Ranking minibinder variants against aminoglycoside-2''-adenylyltransferase

Our target is aminoglycoside-2''-adenylyltransferase from Bacillaceae, with this sequence: MFDSCVQVKEFMKGYQGHWWIAGGWAIDLHIGEEIREHEDLDIAVLRDEQFLLRSHFKNWKMEYIKEGSGVNWKVGDWLGTPIHEIHSTNHSGEHIEFLLNDRKGDYWHFRRNSNIGFPLSYMHLRSEQGVPYLNPEIVLLYKAKYTSEKDNQDFHYIFPHLNERQKEWLKQSLMHHQPDHAWLEKLLF

We start from a minibinder of 94 residues: MKPKYTLLIYMNYRELSTGKTIIDFYGILIDEENEDNFEAYWFQTEVDKLNRKTLKKAWKKLVKFLKDKAGVTISDRLPNMSPATPVKYRVTRN

Modelled complex:
Amino acid sequence: MFDSCVQVKEFMKGYQGHWWIAGGWAIDLHIGEEIREHEDLDIAVLRDEQFLLRSHFKNWKMEYIKEGSGVNWKVGDWLGTPIHEIHSTNHSGEHIEFLLNDRKGDYWHFRRNSNIGFPLSYMHLRSEQGVPYLNPEIVLLYKAKYTSEKDNQDFHYIFPHLNERQKEWLKQSLMHHQPDHAWLEKLLF
Amino acid sequence: MKPKYTLLIYMNYRELSTGKTIIDFYGILIDEENEDNFEAYWFQTEVDKLNRKTLKKAWKKLVKFLKDKAGVTISDRLPNMSPATPVKYRVTRN
């Protein structure tokens, strides 16, 4: 169970920077069950650690996304904002997407609104298989901008698995960032 | 002739909630004759207060780290700092 996440953990073995499974896979890892099929495997990493990432994956084809198009990530190129998405492929055709996340001091900061932060010391969740994954309240915040039916399904399934701190942080973040979001009805009441 | 390398160093500092400052140096050493031959380096140090004196000390520690770990020697003179732009050196490796 979670074979693709465990395989990513093997590819990341020895990586010296921060990384977390993100997206819908992180939701399933938190619940402890594969709730639905996922096409993409997204990995959150820190932007200021990007040279470590590039070197760790030196034998992979590495591209960053600029204006909807893949661009070869040349060794030594520093990827600044607004670049945030990296696509990597090995010789076997295995594909990993990296999402560049930002930090200030000892806080992670939300890319779309840097006034929203989260202590890095709280970003230590691991699955039973030892796979690190992004805190579900952060994943849900990302999903709140263009909330799909799959995203609403994810919210419904994970809600009983959120503790009070997780719910409170998500509530406060949505009130600040997306105050008309439908999830607030459940989080407030 | 000894092989030539390009060394790029990104320097970042972050003030912690404790009031102390972390200085991260991220380096990448690139073989000029084979750009697929490169290595990344990470050196982190902590200072009580970030100022020019403490940054000079941190830089000297970086220089020693690079000599010990990468076999390259760079100037211990503190370069102009820019959070968005790597400092660039051309070096040989021992």

The site on the target has three neighboring parts. A helix presents F51, L52, R54 and S55, flanked by D48, E49 and K58. A loop running from V75 to W78 offers nonpolar surface and exposed backbone. A more polar patch consists of R103, G105 and D106.

The binder meets this site mainly with three strands. The first carries L8, Y10, N12, R14 and L16, the second Y26, I28 and I30, and the third F38 and W42. Every structure here is a model, and every statement about binding comes from a predicted score for the interface, with nothing measured. We compare each variant with the parent sequence, meaning the best design up to that point.

We begin with E35Y, in a binder loop, which is predicted to be tolerated, with no real change in rank. The glutamate only grazes target V75, and the tyrosine does the same. An aromatic ring offers plenty of surface to bury, but here it seems to find little to lie against. The parent sequence stays as it is.

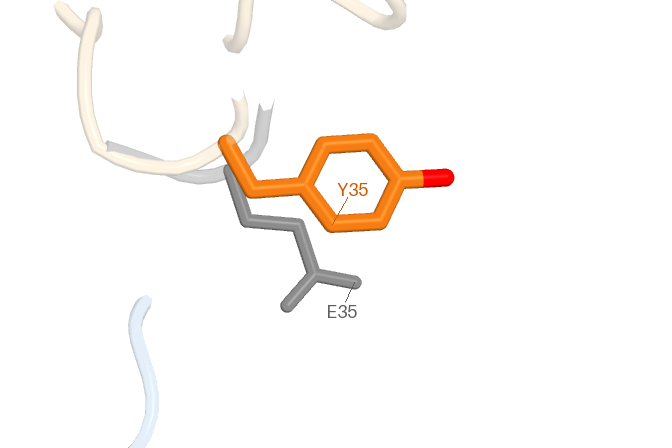
E35Y is shown with the old side chain in gray and the new one in orange; target residues, blue in these close-ups, are too distant to appear here. In every panel, a dashed line is a polar contact in that particular model; some don't hold up in repeat predictions, and the text doesn't count them.

Next is F38I, on the third strand, and it ranks worse. The phenylalanine rests against target R54, S55, K58 and V75, while its backbone forms a hydrogen bond to K58. Isoleucine keeps all of this except the contact with R54. A shorter, branched side chain probably cannot span the surface as the ring does, so we keep F38.

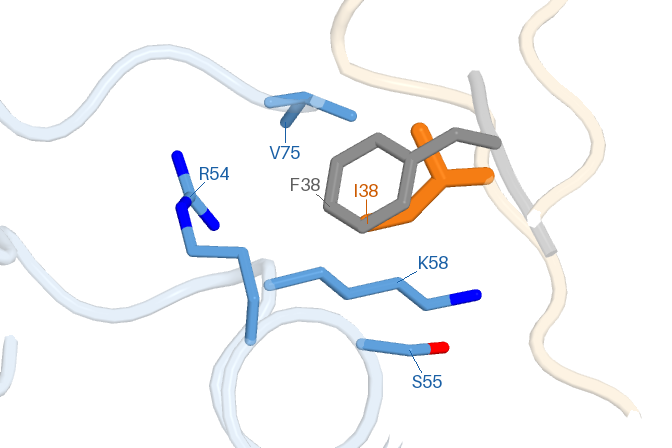
F38I is shown with target R54, S55, K58 and V75.

Now we pair E15N on the first strand with Y26Q on the second, and computed binding goes down. Binder position 15 merely brushes target G105 either way. Binder Y26 lies against target D48, E49 and L52, whereas glutamine contacts E49 and F51 and hydrogen-bonds to the backbone of D48 and F51. Binder N12 also loses its hydrogen bond to target D48. The new polar contacts may not repay the loss of the ring, although the two edits cannot be separated here. Neither is kept.

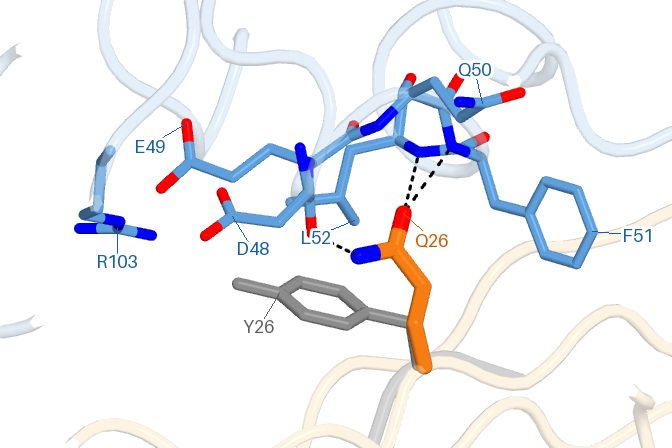
Y26Q is shown among target D48, E49, Q50, F51, L52 and R103.

The F38L variant is inferior by the score. Like isoleucine, leucine holds on to target S55, K58 and V75 and preserves the backbone hydrogen bond, but lets go of R54. Two differently branched side chains now tell the same story, which suggests that being hydrophobic is not enough at this third-strand position. Phenylalanine stays.

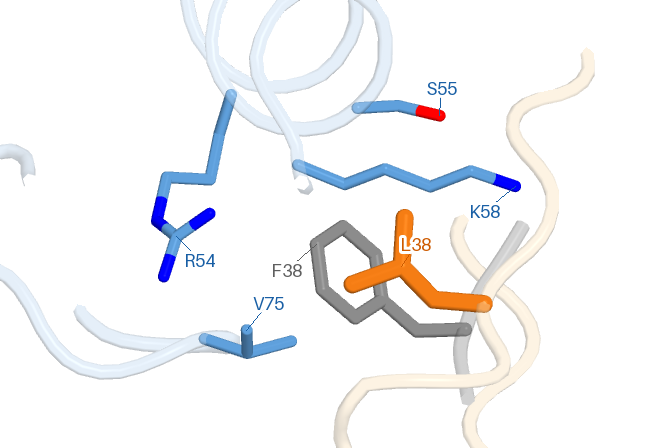
F38L appears beside target R54, S55, K58 and V75.

With S17M, in the loop after the first strand, together with F38M, computed binding goes down sharply. Binder S17 hydrogen-bonds to target D106 through both its side chain and its backbone, and methionine there has no lasting contact. Binder R14 gains a salt bridge to target D106 but loses its hydrogen bond to the G105 backbone. Binder M38 keeps all the partners of the phenylalanine, including target R54. The lost serine bonds are thus a plausible cause, though a flexible methionine may also fit less well than a ring. We drop both edits.

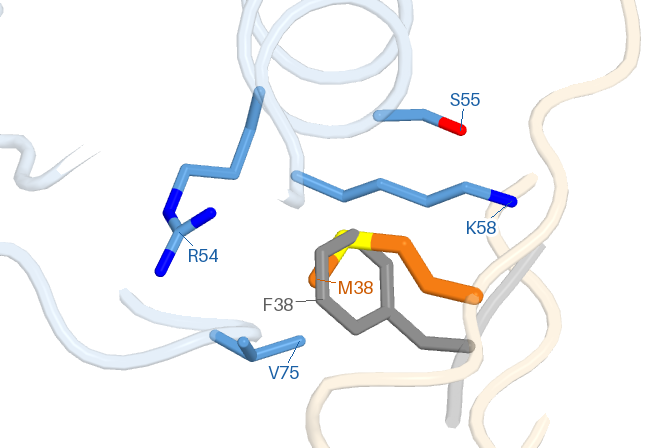
F38M is drawn with target R54, S55, K58 and V75.

The next variant combines N12F on the first strand with I30L on the second, and it ranks far better. Binder position 12 trades a hydrogen bond to target D48 for packing against W78, while position 30 touches target V75 before and after. Elsewhere, binder A84 comes to rest on target W78, and binder Y26 stops packing against D48 and E49. Covering the large tryptophan ring with nonpolar groups is a likely explanation, but leucine may also fit V75 better, so the credit belongs to the pair. Both edits enter the parent sequence.

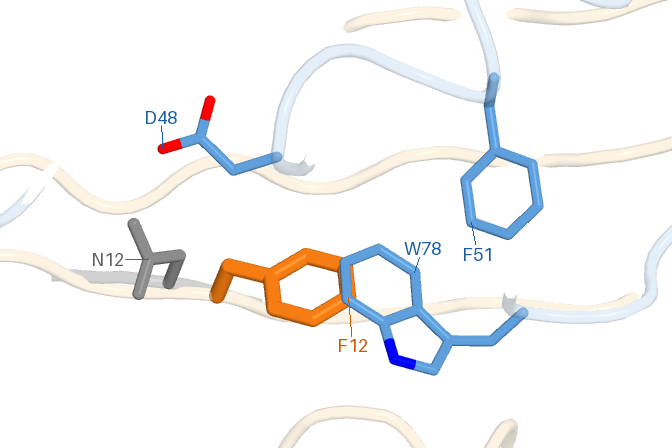
N12F is shown with target D48, F51 and W78.

On that background, the first-strand edit Y10L is predicted to be very damaging. In the parent sequence, the tyrosine lies against target F51 and W78 and forms a hydrogen bond to the backbone of G76. Leucine retains only F51. Tyrosine appears to do two jobs here, with a ring for aromatic neighbors and a hydroxyl suited to exposed backbone, and we retain it.

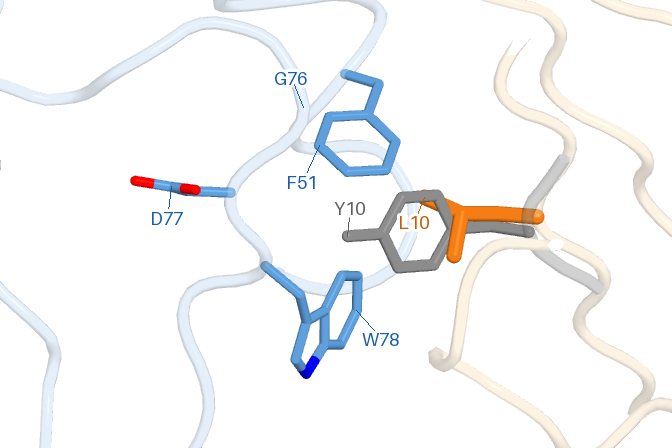
Y10L appears with target F51, G76, D77 and W78.

Further along that strand, R14L ranks far worse. The arginine sits near the like charge of target R103, which might look like a liability. Yet it also packs against target R103 and G105 and hydrogen-bonds to the G105 backbone. With leucine, the model gives no reliable placement, so we cannot describe new contacts. Presumably the reach and hydrogen bonding of arginine outweigh any repulsion. R14 remains.

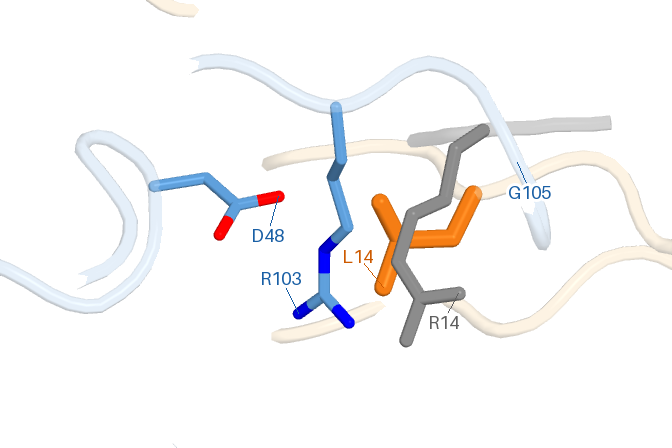
R14L is shown with target D48, R103 and G105.

The loop edit D36E leaves computed binding about level. Both acidic side chains make only glancing contact with target K58, so the added length yields no salt bridge. Binder R14 loses its hydrogen bond to the target G105 backbone without an evident cost, which hints that this bond alone does not explain the value of the arginine. The edit is not carried forward.

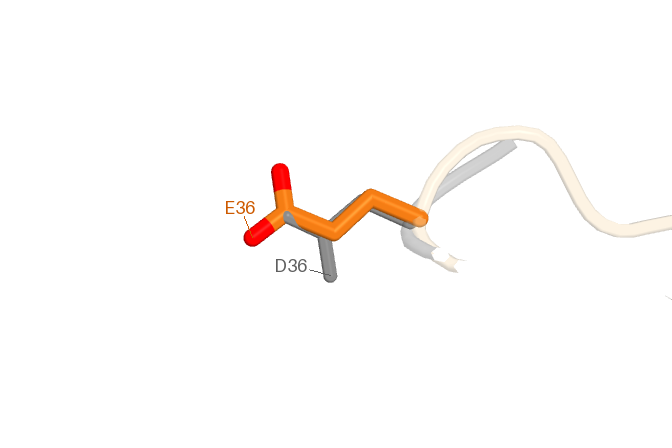
D36E is shown, with no target residue near enough to draw.

With S17K, the design is inferior by the score. The loop serine's hydrogen bonds to target D106 disappear, and lysine only skims D106 and Y107. A positive charge near an aspartate does not guarantee a salt bridge. Together with the methionine variant, this suggests that the spot favors a short side chain that can hydrogen-bond at close range. We keep serine.

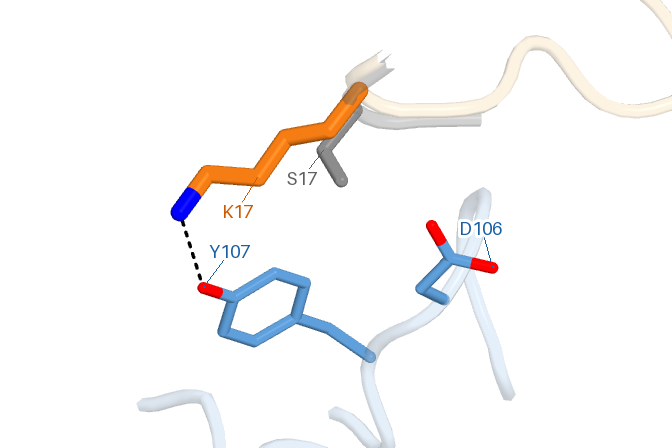
S17K appears beside target D106 and Y107.

In another binder loop, L50F ranks about the same as the parent sequence. Neither leucine nor phenylalanine makes persistent contact with the target, so the larger side chain apparently has nothing to add to the interface. We leave this edit behind.

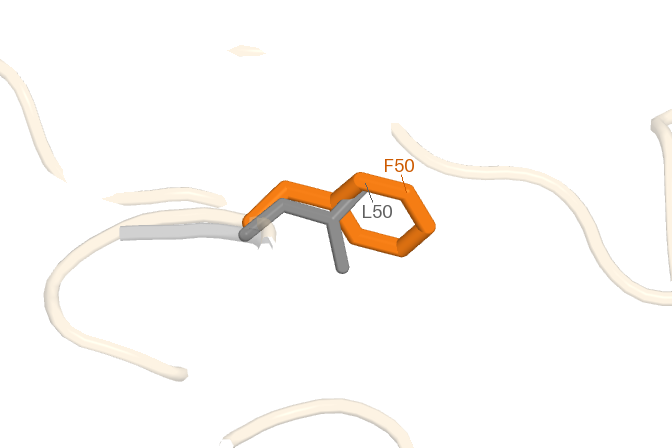
L50F is shown without target residues, as none lies close by.

Back on the first strand, E15K is predicted to be tolerated, with the ranking essentially unchanged. Glutamate and lysine both just brush target G105. Since even reversing the charge makes little difference, this side chain probably contributes little to the interface. The parent sequence keeps E15.

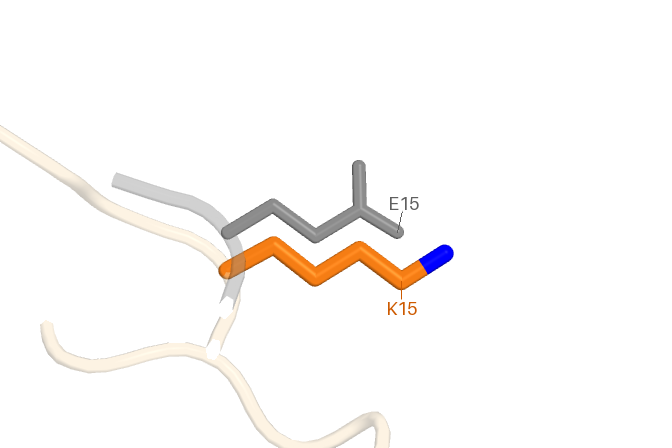
E15K is shown, with the target too far away to be drawn.

One position along, L16R sends computed binding far down. Leucine packs against target D106, and arginine replaces that with a salt bridge, while binder L8 loses contact with target G76. A salt bridge sounds attractive, but charged groups must shed water to pair, and a longer side chain may shift the strand. Either effect could outweigh the attraction here. Leucine stays.

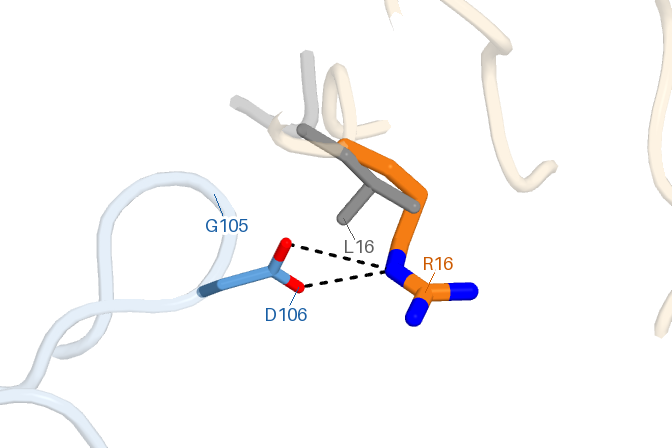
L16R is drawn with target G105 and D106.

Taken together, E15L and L16K rank far worse. Binder L15 makes only passing contact with target G105 and D106, much as glutamate did with G105. Binder K16 still packs against target D106, and binder R14 loses its hydrogen bond to the G105 backbone. These contacts do not readily explain so large a drop. Given the single edits at both positions, suspicion falls on replacing L16 with a long, positive side chain. Neither edit is retained.

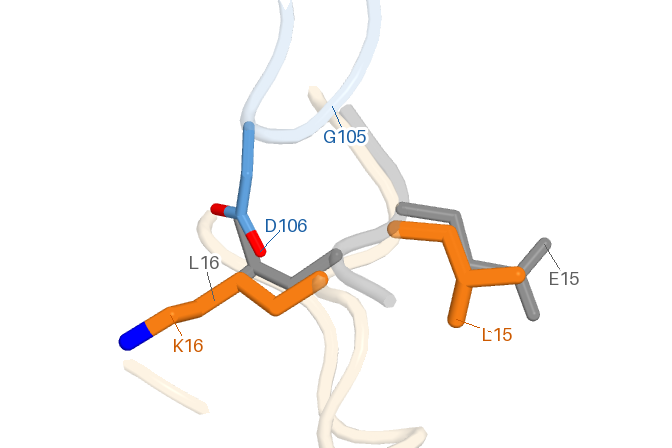
L16K and E15L are shown with target G105 and D106.

On the third strand, F38K with A40T is predicted to be severely damaging. Lysine keeps only target V75, giving up the phenylalanine's packing against S55 and K58 and the backbone hydrogen bond to K58. Threonine settles against target S55, where alanine hardly reached F51 or S55. Binder L8 and L30 also lose their contacts with target G76 and V75, respectively. Losing the ring probably loosens this whole region, though threonine may share the blame. We discard both edits.

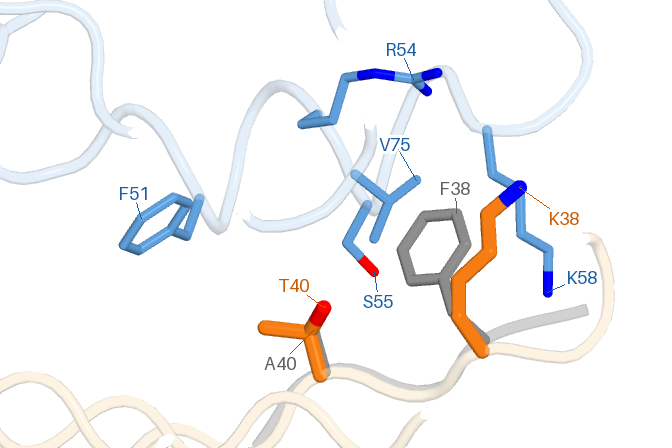
F38K and A40T appear with target F51, R54, S55, K58 and V75.

When F12L on the first strand comes with D36T in a loop, computed binding goes down. Leucine still meets target W78 and adds D48, threonine loses the aspartate's faint contact with target K58, and binder L8 parts from target G76. A flat ring may suit tryptophan better than a branched chain does, but this pair does not isolate that effect. The parent sequence is unchanged.

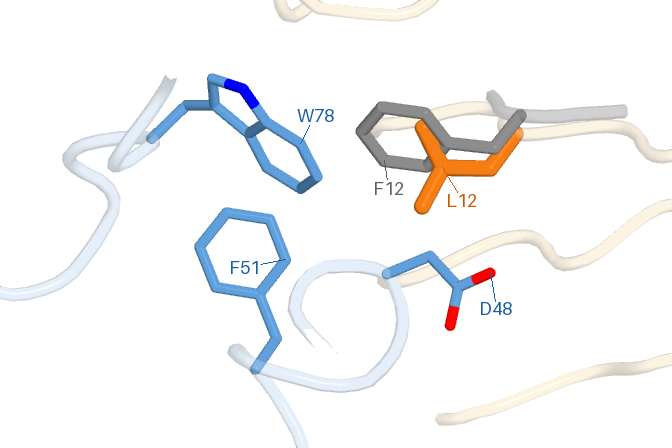
F12L is shown beside target D48, F51 and W78.

The third-strand edit A40V is predicted to be advantageous. Alanine scarcely reaches target F51 and S55, whereas valine packs against both. Its extra methyl groups plausibly fill a gap beside the helix, and its branching suits a strand. The similarly shaped threonine engaged only S55, although it came with F38K, which prevents a clean comparison. Valine joins the parent sequence.

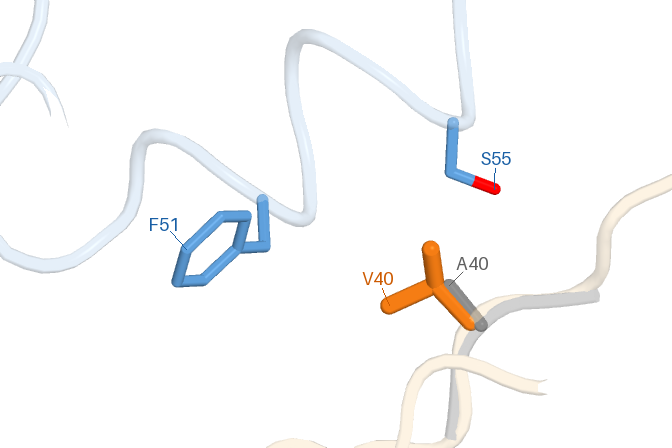
A40V is drawn with target F51 and S55.

The best design of the series therefore carries N12F, I30L and A40V. It ranks far better than the start, and its interface is predicted with confidence. Here is its sequence: MKPKYTLLIYMFYRELSTGKTIIDFYGILLDEENEDNFEVYWFQTEVDKLNRKTLKKAWKKLVKFLKDKAGVTISDRLPNMSPATPVKYRVTRN

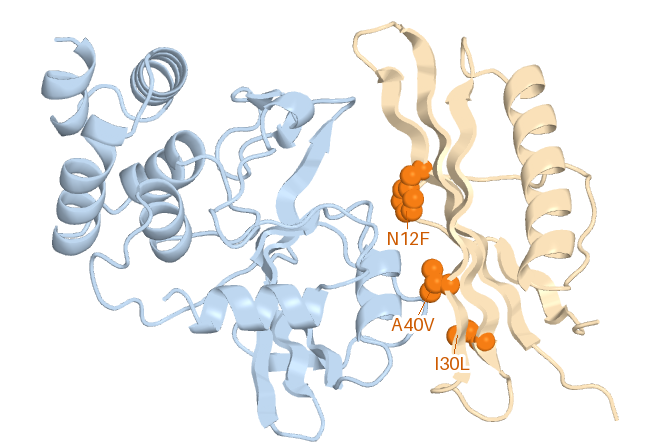
The whole final complex is shown with the target in pale blue, the binder in pale orange and the side chains that differ from the start as orange spheres.

So what does this target want from a binder? Around target F51 and the loop from V75 to W78, the predictions favor a close-fitting, largely nonpolar surface. Binder Y10 supplies a ring and hydrogen bonds to the target backbone, while binder F12 and A84 lie against W78, with L8, I28 and L30 completing the cover. The gain from F12 and L30 is established only for the two together. Along the target helix, the predictions favor phenylalanine at binder position 38 and a compact valine at 40, alongside the aromatic Y26 and W42.

At the polar patch, the preferred binder residues are arginine at 14, reaching target R103 and G105, leucine at 16, resting on target D106, and a small serine at 17 that hydrogen-bonds to the same aspartate. The predictions argue against trading the interface rings for aliphatic or polar side chains, and against placing long positive residues at binder positions 16 or 17 simply because an acid is nearby. The single edits at binder positions 15, 35, 36 and 50, which have little or no contact with the target, leave computed binding about where it was.